The starting design was an antibody Fv set against a bacterial cupin type-2 domain-containing protein, with both variable domains reaching across a patch of loops and strands.

Target: MPPSFGNLFAGLGCPVEGEVFEDLLRLGRLRIERILSSEYRDGELYDQSQDEWVCLLQGTARLWIDGETVRLEAGDYRFIPAHTPHRVLETSREPHCLWLAVHLHPEGGEEPVAPSE

Starting design: VH: DVQLQESGPSLVKPSQTLSLTCSVTGDSVSNGRWSWIRKFPGNRLEYMGYVDHRGNTYYNPSLKSRISITRDTSKNQYYLDLNSVTTEDTATYYCANKNLRYWGQGTLVTVSA VL: DIVLTQSPATLSVTPGNSVSLSCRASQSVDEFLHWYQQKSHESPRLLIKFADTLLSGIPSRFSGSGSGTDFTLSINSVETEDFGMYFCQQDVTFKRTFGGGTKLEIK

Here is the predicted structure of the unmutated complex.
Amino acid sequence: MPPSFGNLFAGLGCPVEGEVFEDLLRLGRLRIERILSSEYRDGELYDQSQDEWVCLLQGTARLWIDGETVRLEAGDYRFIPAHTPHRVLETSREPHCLWLAVHLHPEGGEEPVAPSE
Amino acid sequence: DVQLQESGPSLVKPSQTLSLTCSVTGDSVSNGRWSWIRKFPGNRLEYMGYVDHRGNTYYNPSLKSRISITRDTSKNQYYLDLNSVTTEDTATYYCANKNLRYWGQGTLVTVSA
Amino acid sequence: DIVLTQSPATLSVTPGNSVSLSCRASQSVDEFLHWYQQKSHESPRLLIKFADTLLSGIPSRFSGSGSGTDFTLSINSVETEDFGMYFCQQDVTFKRTFGGGTKLEIK
Repeated sequence: MPPSFGNLFAGLGCPVEGEVFEDLLRLGRLRIERILSSEYRDGELYDQSQDEWVCLLQGTARLWIDGETVRLEAGDYRFIPAHTPHRVLETSREPHCLWLAVHLHPEGGEEPVAPSE
Repeated sequence: DVQLQESGPSLVKPSQTLSLTCSVTGDSVSNGRWSWIRKFPGNRLEYMGYVDHRGNTYYNPSLKSRISITRDTSKNQYYLDLNSVTTEDTATYYCANKNLRYWGQGTLVTVSA
Repeated sequence: DIVLTQSPATLSVTPGNSVSLSCRASQSVDEFLHWYQQKSHESPRLLIKFADTLLSGIPSRFSGSGSGTDFTLSINSVETEDFGMYFCQQDVTFKRTFGGGTKLEIK
């Protein structure tokens, strides 16, 4: 169980490569996570069944969303509807990007064979 | 640095399930996206699918419902199961991470009667 | 499926000379094309991502260019360690596809 209280800026590491994900809340269809990104251009493609609202809390980034590239600065947010292909193209190094992501999963949609999260 | 190593049987009979393990060191399978790729005789590469940190999967439609990719975070491993194999599934199987930057050494699996 | 066509299938070169390898996509993949090297009995090695971004630790004699449907991997002053197979790969969609490869061999 994630703690019911905390600070999004606490306990930040310095990831060498990739991203670090931390669950903040799992409540029914709602999932909230903190993401700390290294500087990278691996650009993994995402196309997901849940709606996502994502906010950049620190750093700068470039996002590719369904054919359009947008630049984000700290304080910017984007809504990414379900089934919208997207990827993170660039993230800053100083400071590393810190994200807050809110996911709303579909009710009774496609469930994995494994236990639901 | 991330290191990946495939293990499993080198010979599987037709109609059986091909089961492989990828053992990971230097990173956690609870983080990121973990892929399987195979290389057929004749140098044709095929992306098979992934499992990610949320437990979501993607499976190449050409494999339909035959493929399953799972993970065990306590063992820091992830797995490939490919059901109902035929000789056409003979290939070298690779696990990979970080958008195919890090690869295991590969394991040859032969499907033969 | 997005088909990646690599040419030539085999390229013979004397060490010290420069070469260019072609990858053509059946439809636009934007910049989401990547190049791999695979030597005998080894796993693929990522050289270039996003058409032109050289990975850390890859010799500077390698470079990439192109966008959309036409892409080129260039090797300036080929060295003996460069011989092997080269594959392009796109990931503009989840169904990632690879080219058929170009074999770079000693002349």

None of these binders was made or assayed; structures and binding effects alike were computed. Numbering is sequential along each chain, and binder residues are marked heavy or light.

The chains converged on the target loop from Arg41 to Asp47, where heavy Arg33 and light Arg96 both formed salt bridges with target Glu44. The heavy chain also engaged target Glu17, Phe21, Glu33 and His103, while the light chain covered target Trp64, Arg87 and Leu89. This design was the first reference.

## Light Phe50Tyr

Light Phe50, in CDR-L2, rested against target Arg41 and Gly43. Taken on its own, Phe50Tyr appeared to disfavor predicted binding. The tyrosine hydrogen-bonded to the backbone of target Asp42 and Gly43 and leaned on Asp42, which perhaps did not repay the original packing.

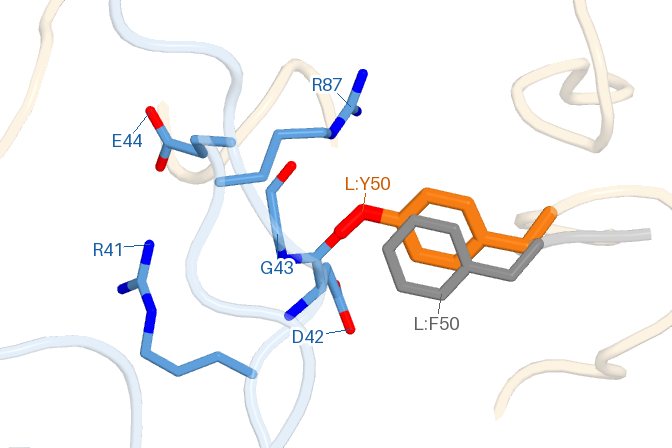
Light Phe50Tyr, with the old side chain gray and the new one orange, beside target Arg41 to Glu44 in blue. These views use one predicted model apiece and draw its polar contacts as dashes; the text counts only contacts that most of the models share.

## Heavy Arg54Tyr

Heavy Arg54, in CDR-H2, made a salt bridge with target Glu33 and a hydrogen bond to His103. With tyrosine there, recognition was expected to deteriorate. The new residue hydrogen-bonded to both partners but could not replace the charge. The pose also shifted, breaking light-chain links to target Arg41 and Glu44, which probably added to the cost.

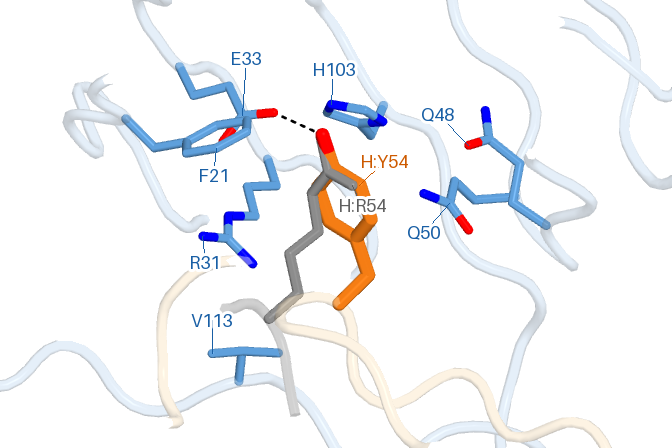
Heavy Arg54Tyr with target Arg31, Glu33 and His103.

## Heavy Asn99Gln

Heavy Asn99, in CDR-H3, lay against target Asp42 and Glu44, hydrogen-bonding to the former's backbone and, through its own backbone, to the latter. Introducing Asn99Gln lowered modelled binding. Only the bond to Glu44 survived, suggesting that one extra methylene spoiled the fit.

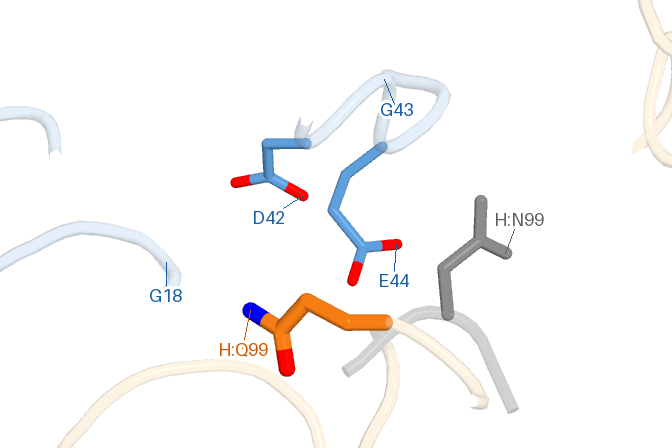
Heavy Asn99Gln with target Asp42, Gly43 and Glu44.

## Light Phe94Met

Light Phe94, in CDR-L3, covered target Leu45, Tyr46 and Asp47. The Phe94Met mutant was predicted to bind more tightly and became the reference. Methionine kept Leu45 and Asp47 but released Tyr46, while heavy His53 gained a hydrogen bond to target Glu33. A flexible hydrophobic side chain may have let the whole Fv settle better.

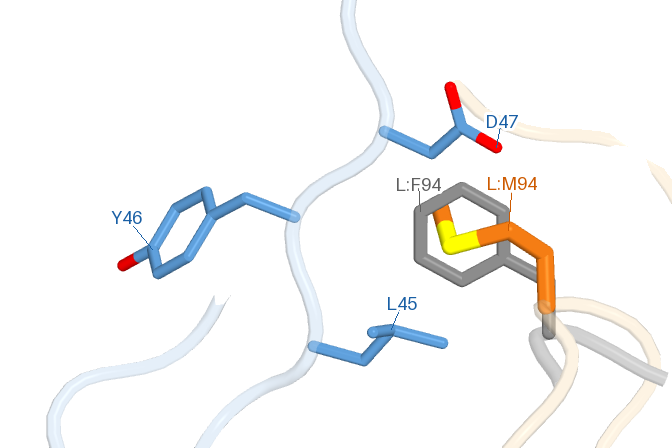
Light Phe94Met with target Leu45, Tyr46 and Asp47.

## Heavy Tyr102Val

Heavy Tyr102, in CDR-H3, lay against target Glu17 and hydrogen-bonded to it. Predicted affinity went down with Tyr102Val. Valine made no lasting contact, presumably because it lacked both the reach and the hydroxyl.

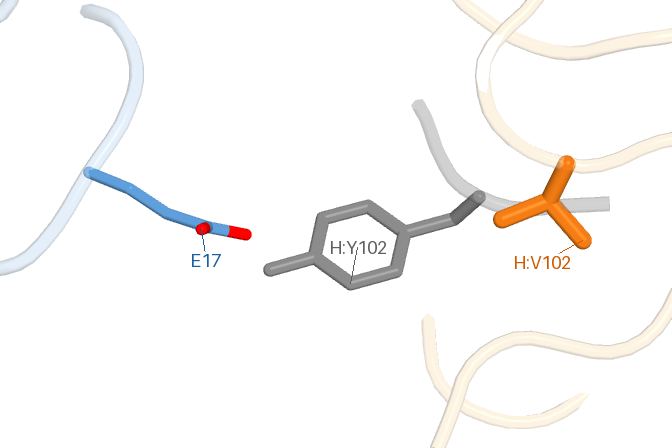
Heavy Tyr102Val with target Glu17.

## Heavy Arg101Lys

Neighboring heavy Arg101 both packed against target Glu17 and paired with its charge. By itself, Arg101Lys appeared to weaken computed binding. Lysine kept the salt bridge but lost the packing, and new bridges elsewhere, to target Asp42 and Arg41, did not compensate. The broad guanidinium group seemed to offer more than charge.

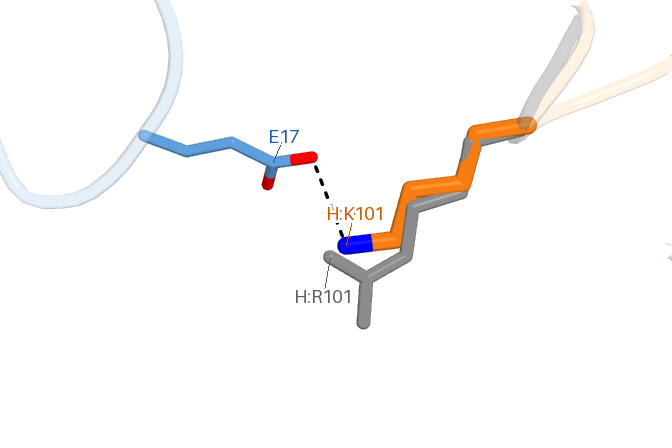
Heavy Arg101Lys with target Glu17.

## Heavy Asn56Arg and Asn99Arg

Heavy Asn56, in CDR-H2, only grazed target Pro112, whereas heavy Asn99 held target Asp42 and Glu44. With both changed to arginine, recognition was predicted to deteriorate sharply. Heavy Arg56 brushed target Gln50, and heavy Arg99 gained a salt bridge to Asp42 but let go of Glu44. Bonds to target Glu17, Glu33 and His103 also disappeared, suggesting disruption well beyond the edited sites.

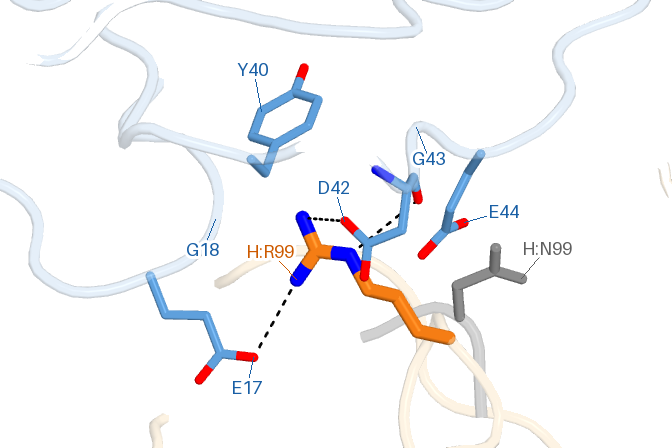
Heavy Asn99Arg with target Asp42, Gly43 and Glu44.

## Heavy Arg33Thr and Asn99Ser

Heavy Arg33, in CDR-H1, paired with target Glu44, packed against it and Tyr46, and hydrogen-bonded to the Leu45 backbone; heavy Asn99 held the same loop. Introducing Arg33Thr and Asn99Ser greatly lowered predicted binding. Threonine scarcely reached Tyr46, and serine kept Glu44 but lost Asp42. Shortening both probably loosened the hold on this loop, and heavy Arg101 lost its salt bridge too.

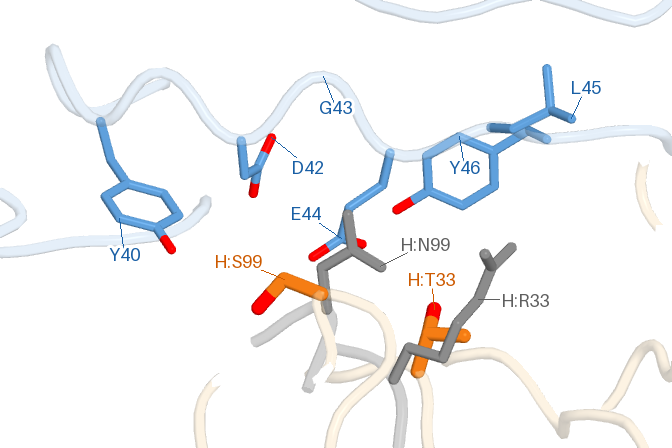
Heavy Arg33Thr and Asn99Ser with target Asp42 to Tyr46.

## Heavy Gly55Tyr and light Asp30Ala

Heavy Gly55 skimmed target Pro112, and light Asp30, in CDR-L1, skimmed target Trp64. The mutant carrying Gly55Tyr and Asp30Ala was predicted to bind about as tightly as the reference, which was retained. Neither new residue made a steady contact, so little seemed at stake, although heavy Arg101 picked up target Tyr40.

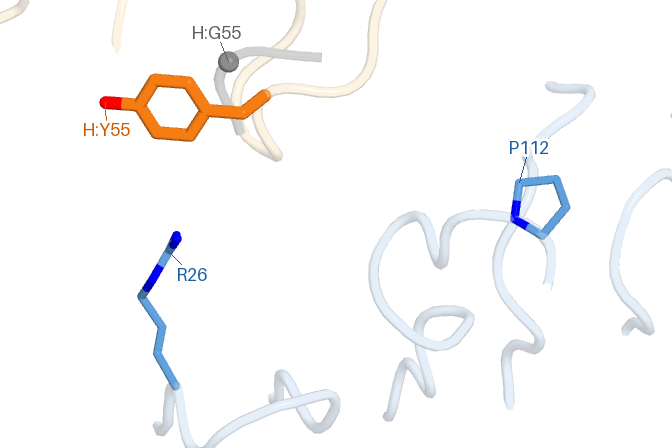
Heavy Gly55Tyr with target Arg26 and Pro112.

## Heavy Arg33Ala

This edit truncated the heavy-chain arginine spanning target Glu44, Leu45 and Tyr46. Computed affinity fell steeply. Alanine held none of them, and bonds from heavy Asn99 and Arg101 were lost as well. Heavy Lys98 moved onto the same three target residues but was apparently a poor substitute.

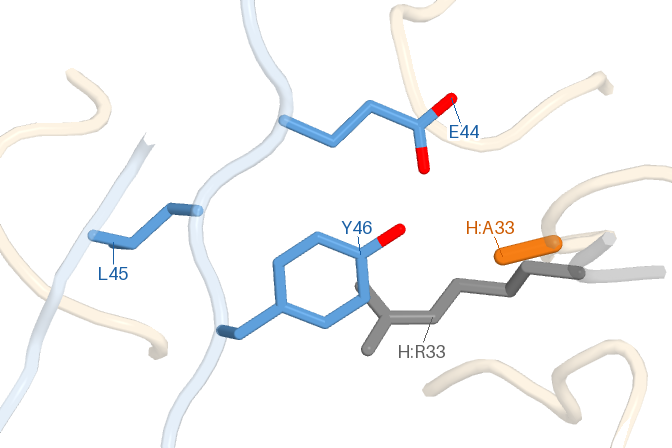
Heavy Arg33Ala with target Glu44, Leu45 and Tyr46.

## Heavy Arg33Trp

Here a large aromatic replaced the same arginine over target Glu44 to Tyr46. Taken alone, Arg33Trp appeared to disfavor modelled binding strongly. Tryptophan still packed against Glu44 and Tyr46 but made neither the salt bridge nor the backbone hydrogen bond, implying that bulk was not enough.

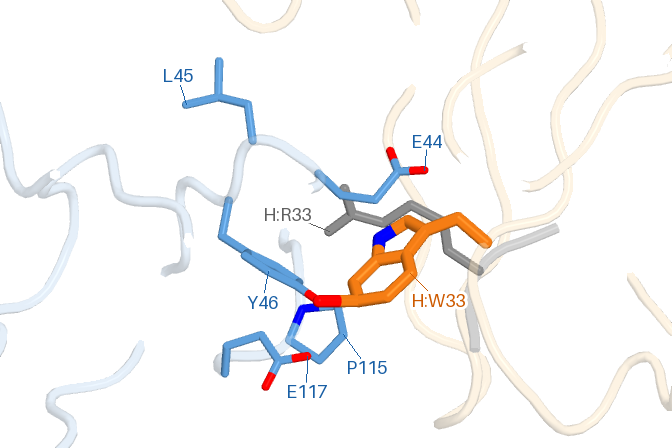
Heavy Arg33Trp with target Glu44, Leu45 and Tyr46.

## Heavy Asn31Arg and Asn99His

In the reference, heavy Asn31 of CDR-H1 hydrogen-bonded to the backbone of target Glu19 and Phe21, while heavy Asn99 held target Asp42 and Glu44. With Asn31Arg and Asn99His, recognition was expected to worsen. Histidine bonded extensively to the Asp42 loop, but arginine merely brushed target Glu17, and heavy Tyr102 and His53 lost their hydrogen bonds. The losses plausibly outweighed the gains, though neither edit was isolated.

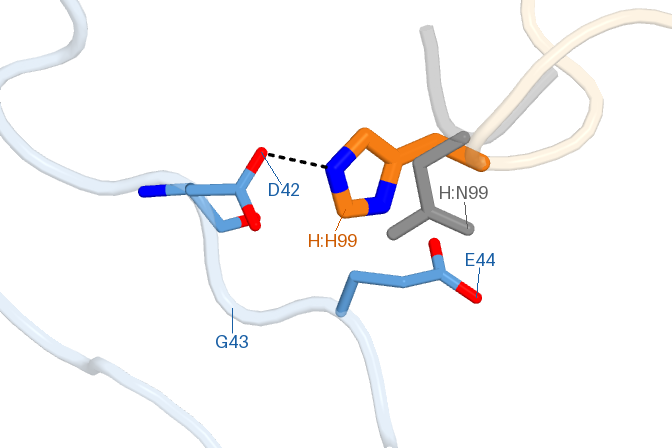
Heavy Asn99His with target Asp42, Gly43 and Glu44.

## Light Phe32Lys

Light Phe32, in CDR-L1, nestled against target Trp64, Arg87 and Leu89. Introducing Phe32Lys reduced predicted binding. Lysine touched only Arg87, placing like charges together, so lost hydrophobic packing and repulsion were both likely causes.

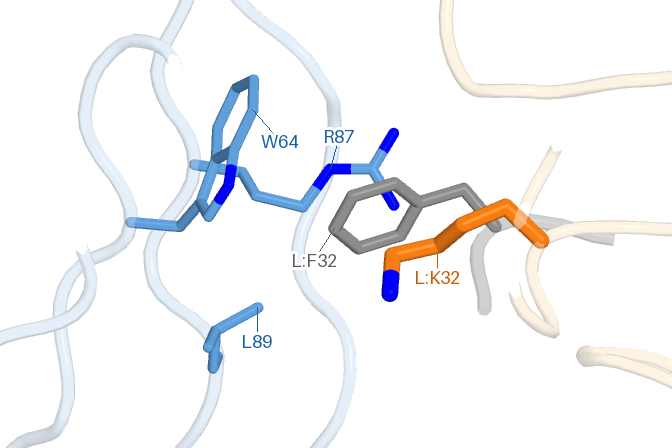
Light Phe32Lys with target Trp64, Arg87 and Leu89.

## Heavy Asn56Arg

Heavy Asn56, at the fringe near target Pro112, was now changed alone. The Asn56Arg mutant was predicted to bind less tightly than the reference. Arginine just grazed target Gln50, and the contacts did not explain the decline. The earlier double mutant fared much worse, suggesting that heavy Asn99Arg had added its own cost.

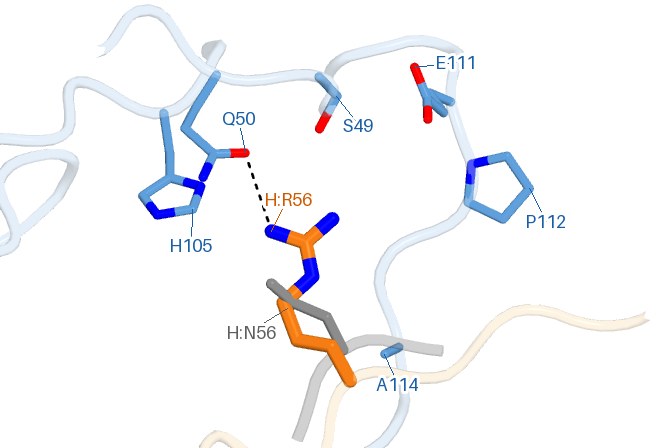
Heavy Asn56Arg with target Gln50, His105 and Pro112.

## Heavy Arg33Leu and light Phe32Glu

These edits replaced heavy Arg33, on target Glu44 to Tyr46, and light Phe32, on target Trp64, Arg87 and Leu89. Modelled affinity went down. Leucine kept only the packing, while glutamate exchanged the ring's contacts for a salt bridge to Arg87. The pose shifted, and new heavy-chain contacts with target Tyr46, Asp47 and His103 may have cushioned the loss.

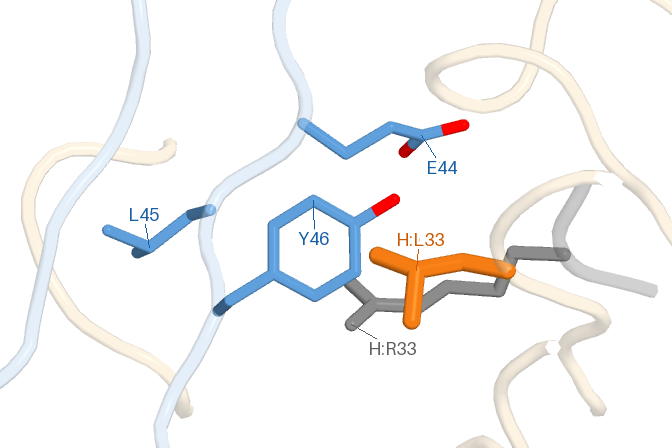
Heavy Arg33Leu with target Glu44, Leu45 and Tyr46.

## Heavy Asn31Arg and Arg33Met

Heavy Asn31 held the target backbone at Glu19 and Phe21, and heavy Arg33 held the Glu44 loop. Taken together, Asn31Arg and Arg33Met appeared to disfavor predicted binding. The new arginine found no stable partner, and methionine packed against target Glu44 and Tyr46 without polar bonds. Those losses probably outweighed new contacts from heavy Tyr50, Asp52 and Lys98.

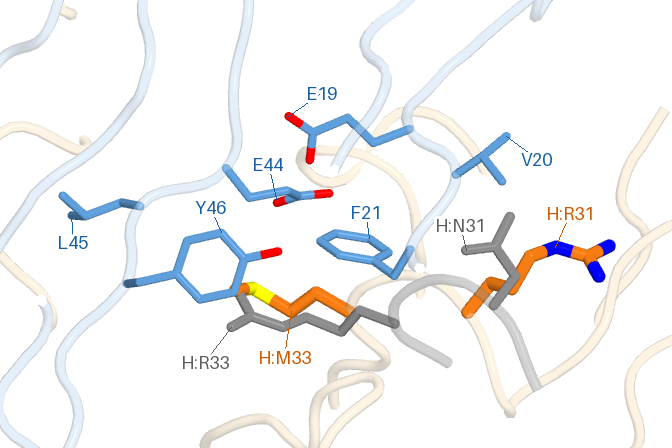
Heavy Asn31Arg and Arg33Met with target Glu19 to Phe21 and Glu44 to Tyr46.

## Light Phe32Arg and Lys49Tyr

Light Phe32 covered the target's Trp64 patch, and light Lys49, a framework residue, hydrogen-bonded to the backbone of target Arg41. With Phe32Arg and Lys49Tyr, recognition was predicted to deteriorate severely. Arginine sat against the like charge of target Arg87, and tyrosine made no steady contact. Both may have contributed, along with heavy-chain contacts lost elsewhere.

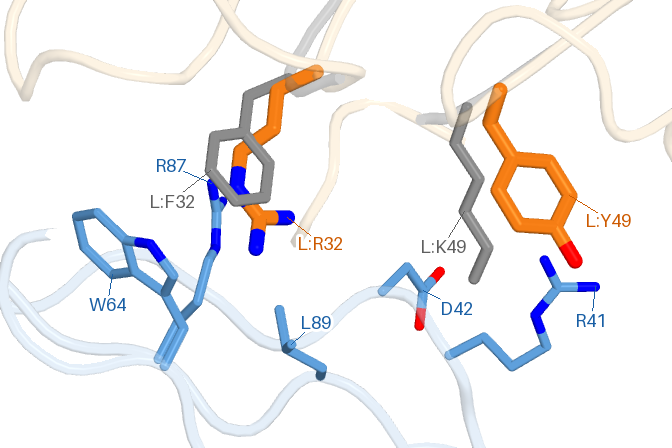
Light Phe32Arg and Lys49Tyr with target Arg41, Trp64, Arg87 and Leu89.

## Heavy Asn56Asp and light Asp30Glu

Heavy Asn56 and light Asp30 only just reached target Pro112 and Trp64, respectively. Introducing Asn56Asp and Asp30Glu raised predicted binding, and this mutant became the reference. The longer glutamate hydrogen-bonded to Trp64 and packed against it, while the aspartate lightly touched target Gln50, His105 and Pro112. The Trp64 contact offered a plausible explanation, but neither edit was tried alone.

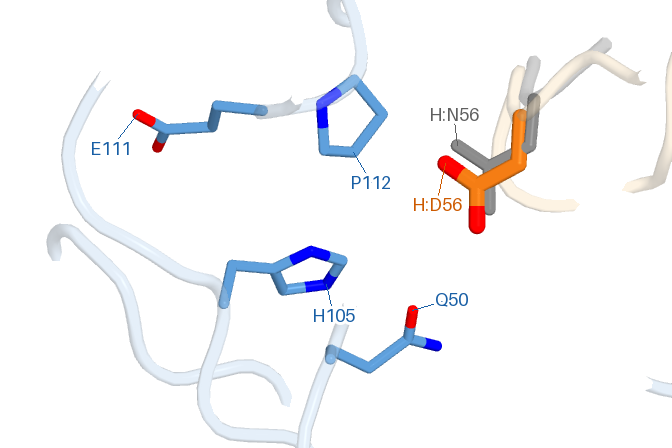
Heavy Asn56Asp with target Gln50, His105 and Pro112.

## The final design and what the target wants

The best design carried light Phe94Met, light Asp30Glu and heavy Asn56Asp. It was predicted to bind far better than the start, with a confidently modelled interface.

Final design: VH: DVQLQESGPSLVKPSQTLSLTCSVTGDSVSNGRWSWIRKFPGNRLEYMGYVDHRGDTYYNPSLKSRISITRDTSKNQYYLDLNSVTTEDTATYYCANKNLRYWGQGTLVTVSA VL: DIVLTQSPATLSVTPGNSVSLSCRASQSVEEFLHWYQQKSHESPRLLIKFADTLLSGIPSRFSGSGSGTDFTLSINSVETEDFGMYFCQQDVTMKRTFGGGTKLEIK

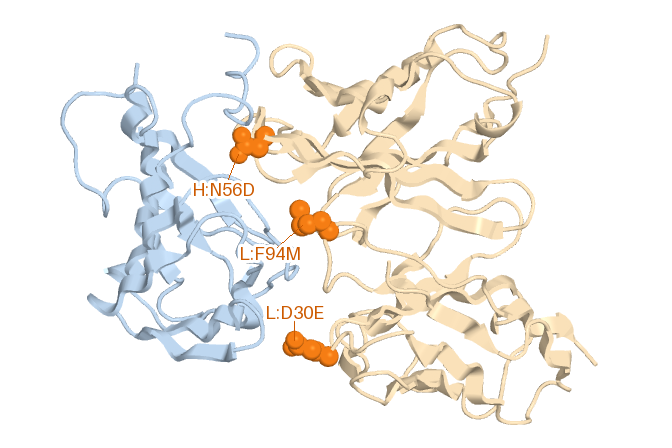
The final complex, with the target pale blue, the binder pale orange and the side chains changed from the start as orange spheres.

The predictions favored a precise polar grip on the target's Glu44 loop, with arginine at heavy 33 supplying charge and a backbone hydrogen bond, and compact asparagine at heavy 99. Around it, they favored heavy Arg54 facing target Glu33, heavy Arg101 and Tyr102 on target Glu17 and, less certainly, heavy Asn31 along the target backbone.

On the light chain, they favored phenylalanine at 32 and 50 for packing and flexible methionine at 94. At the rim, glutamate at light 30 and aspartate at heavy 56 were favored as a pair. They argued against replacing heavy Arg33, placing a positive charge beside target Arg87 or putting arginine at heavy 56. Extra hydrogen bonds and salt bridges generally did not pay when established polar contacts or packing were given up to make them.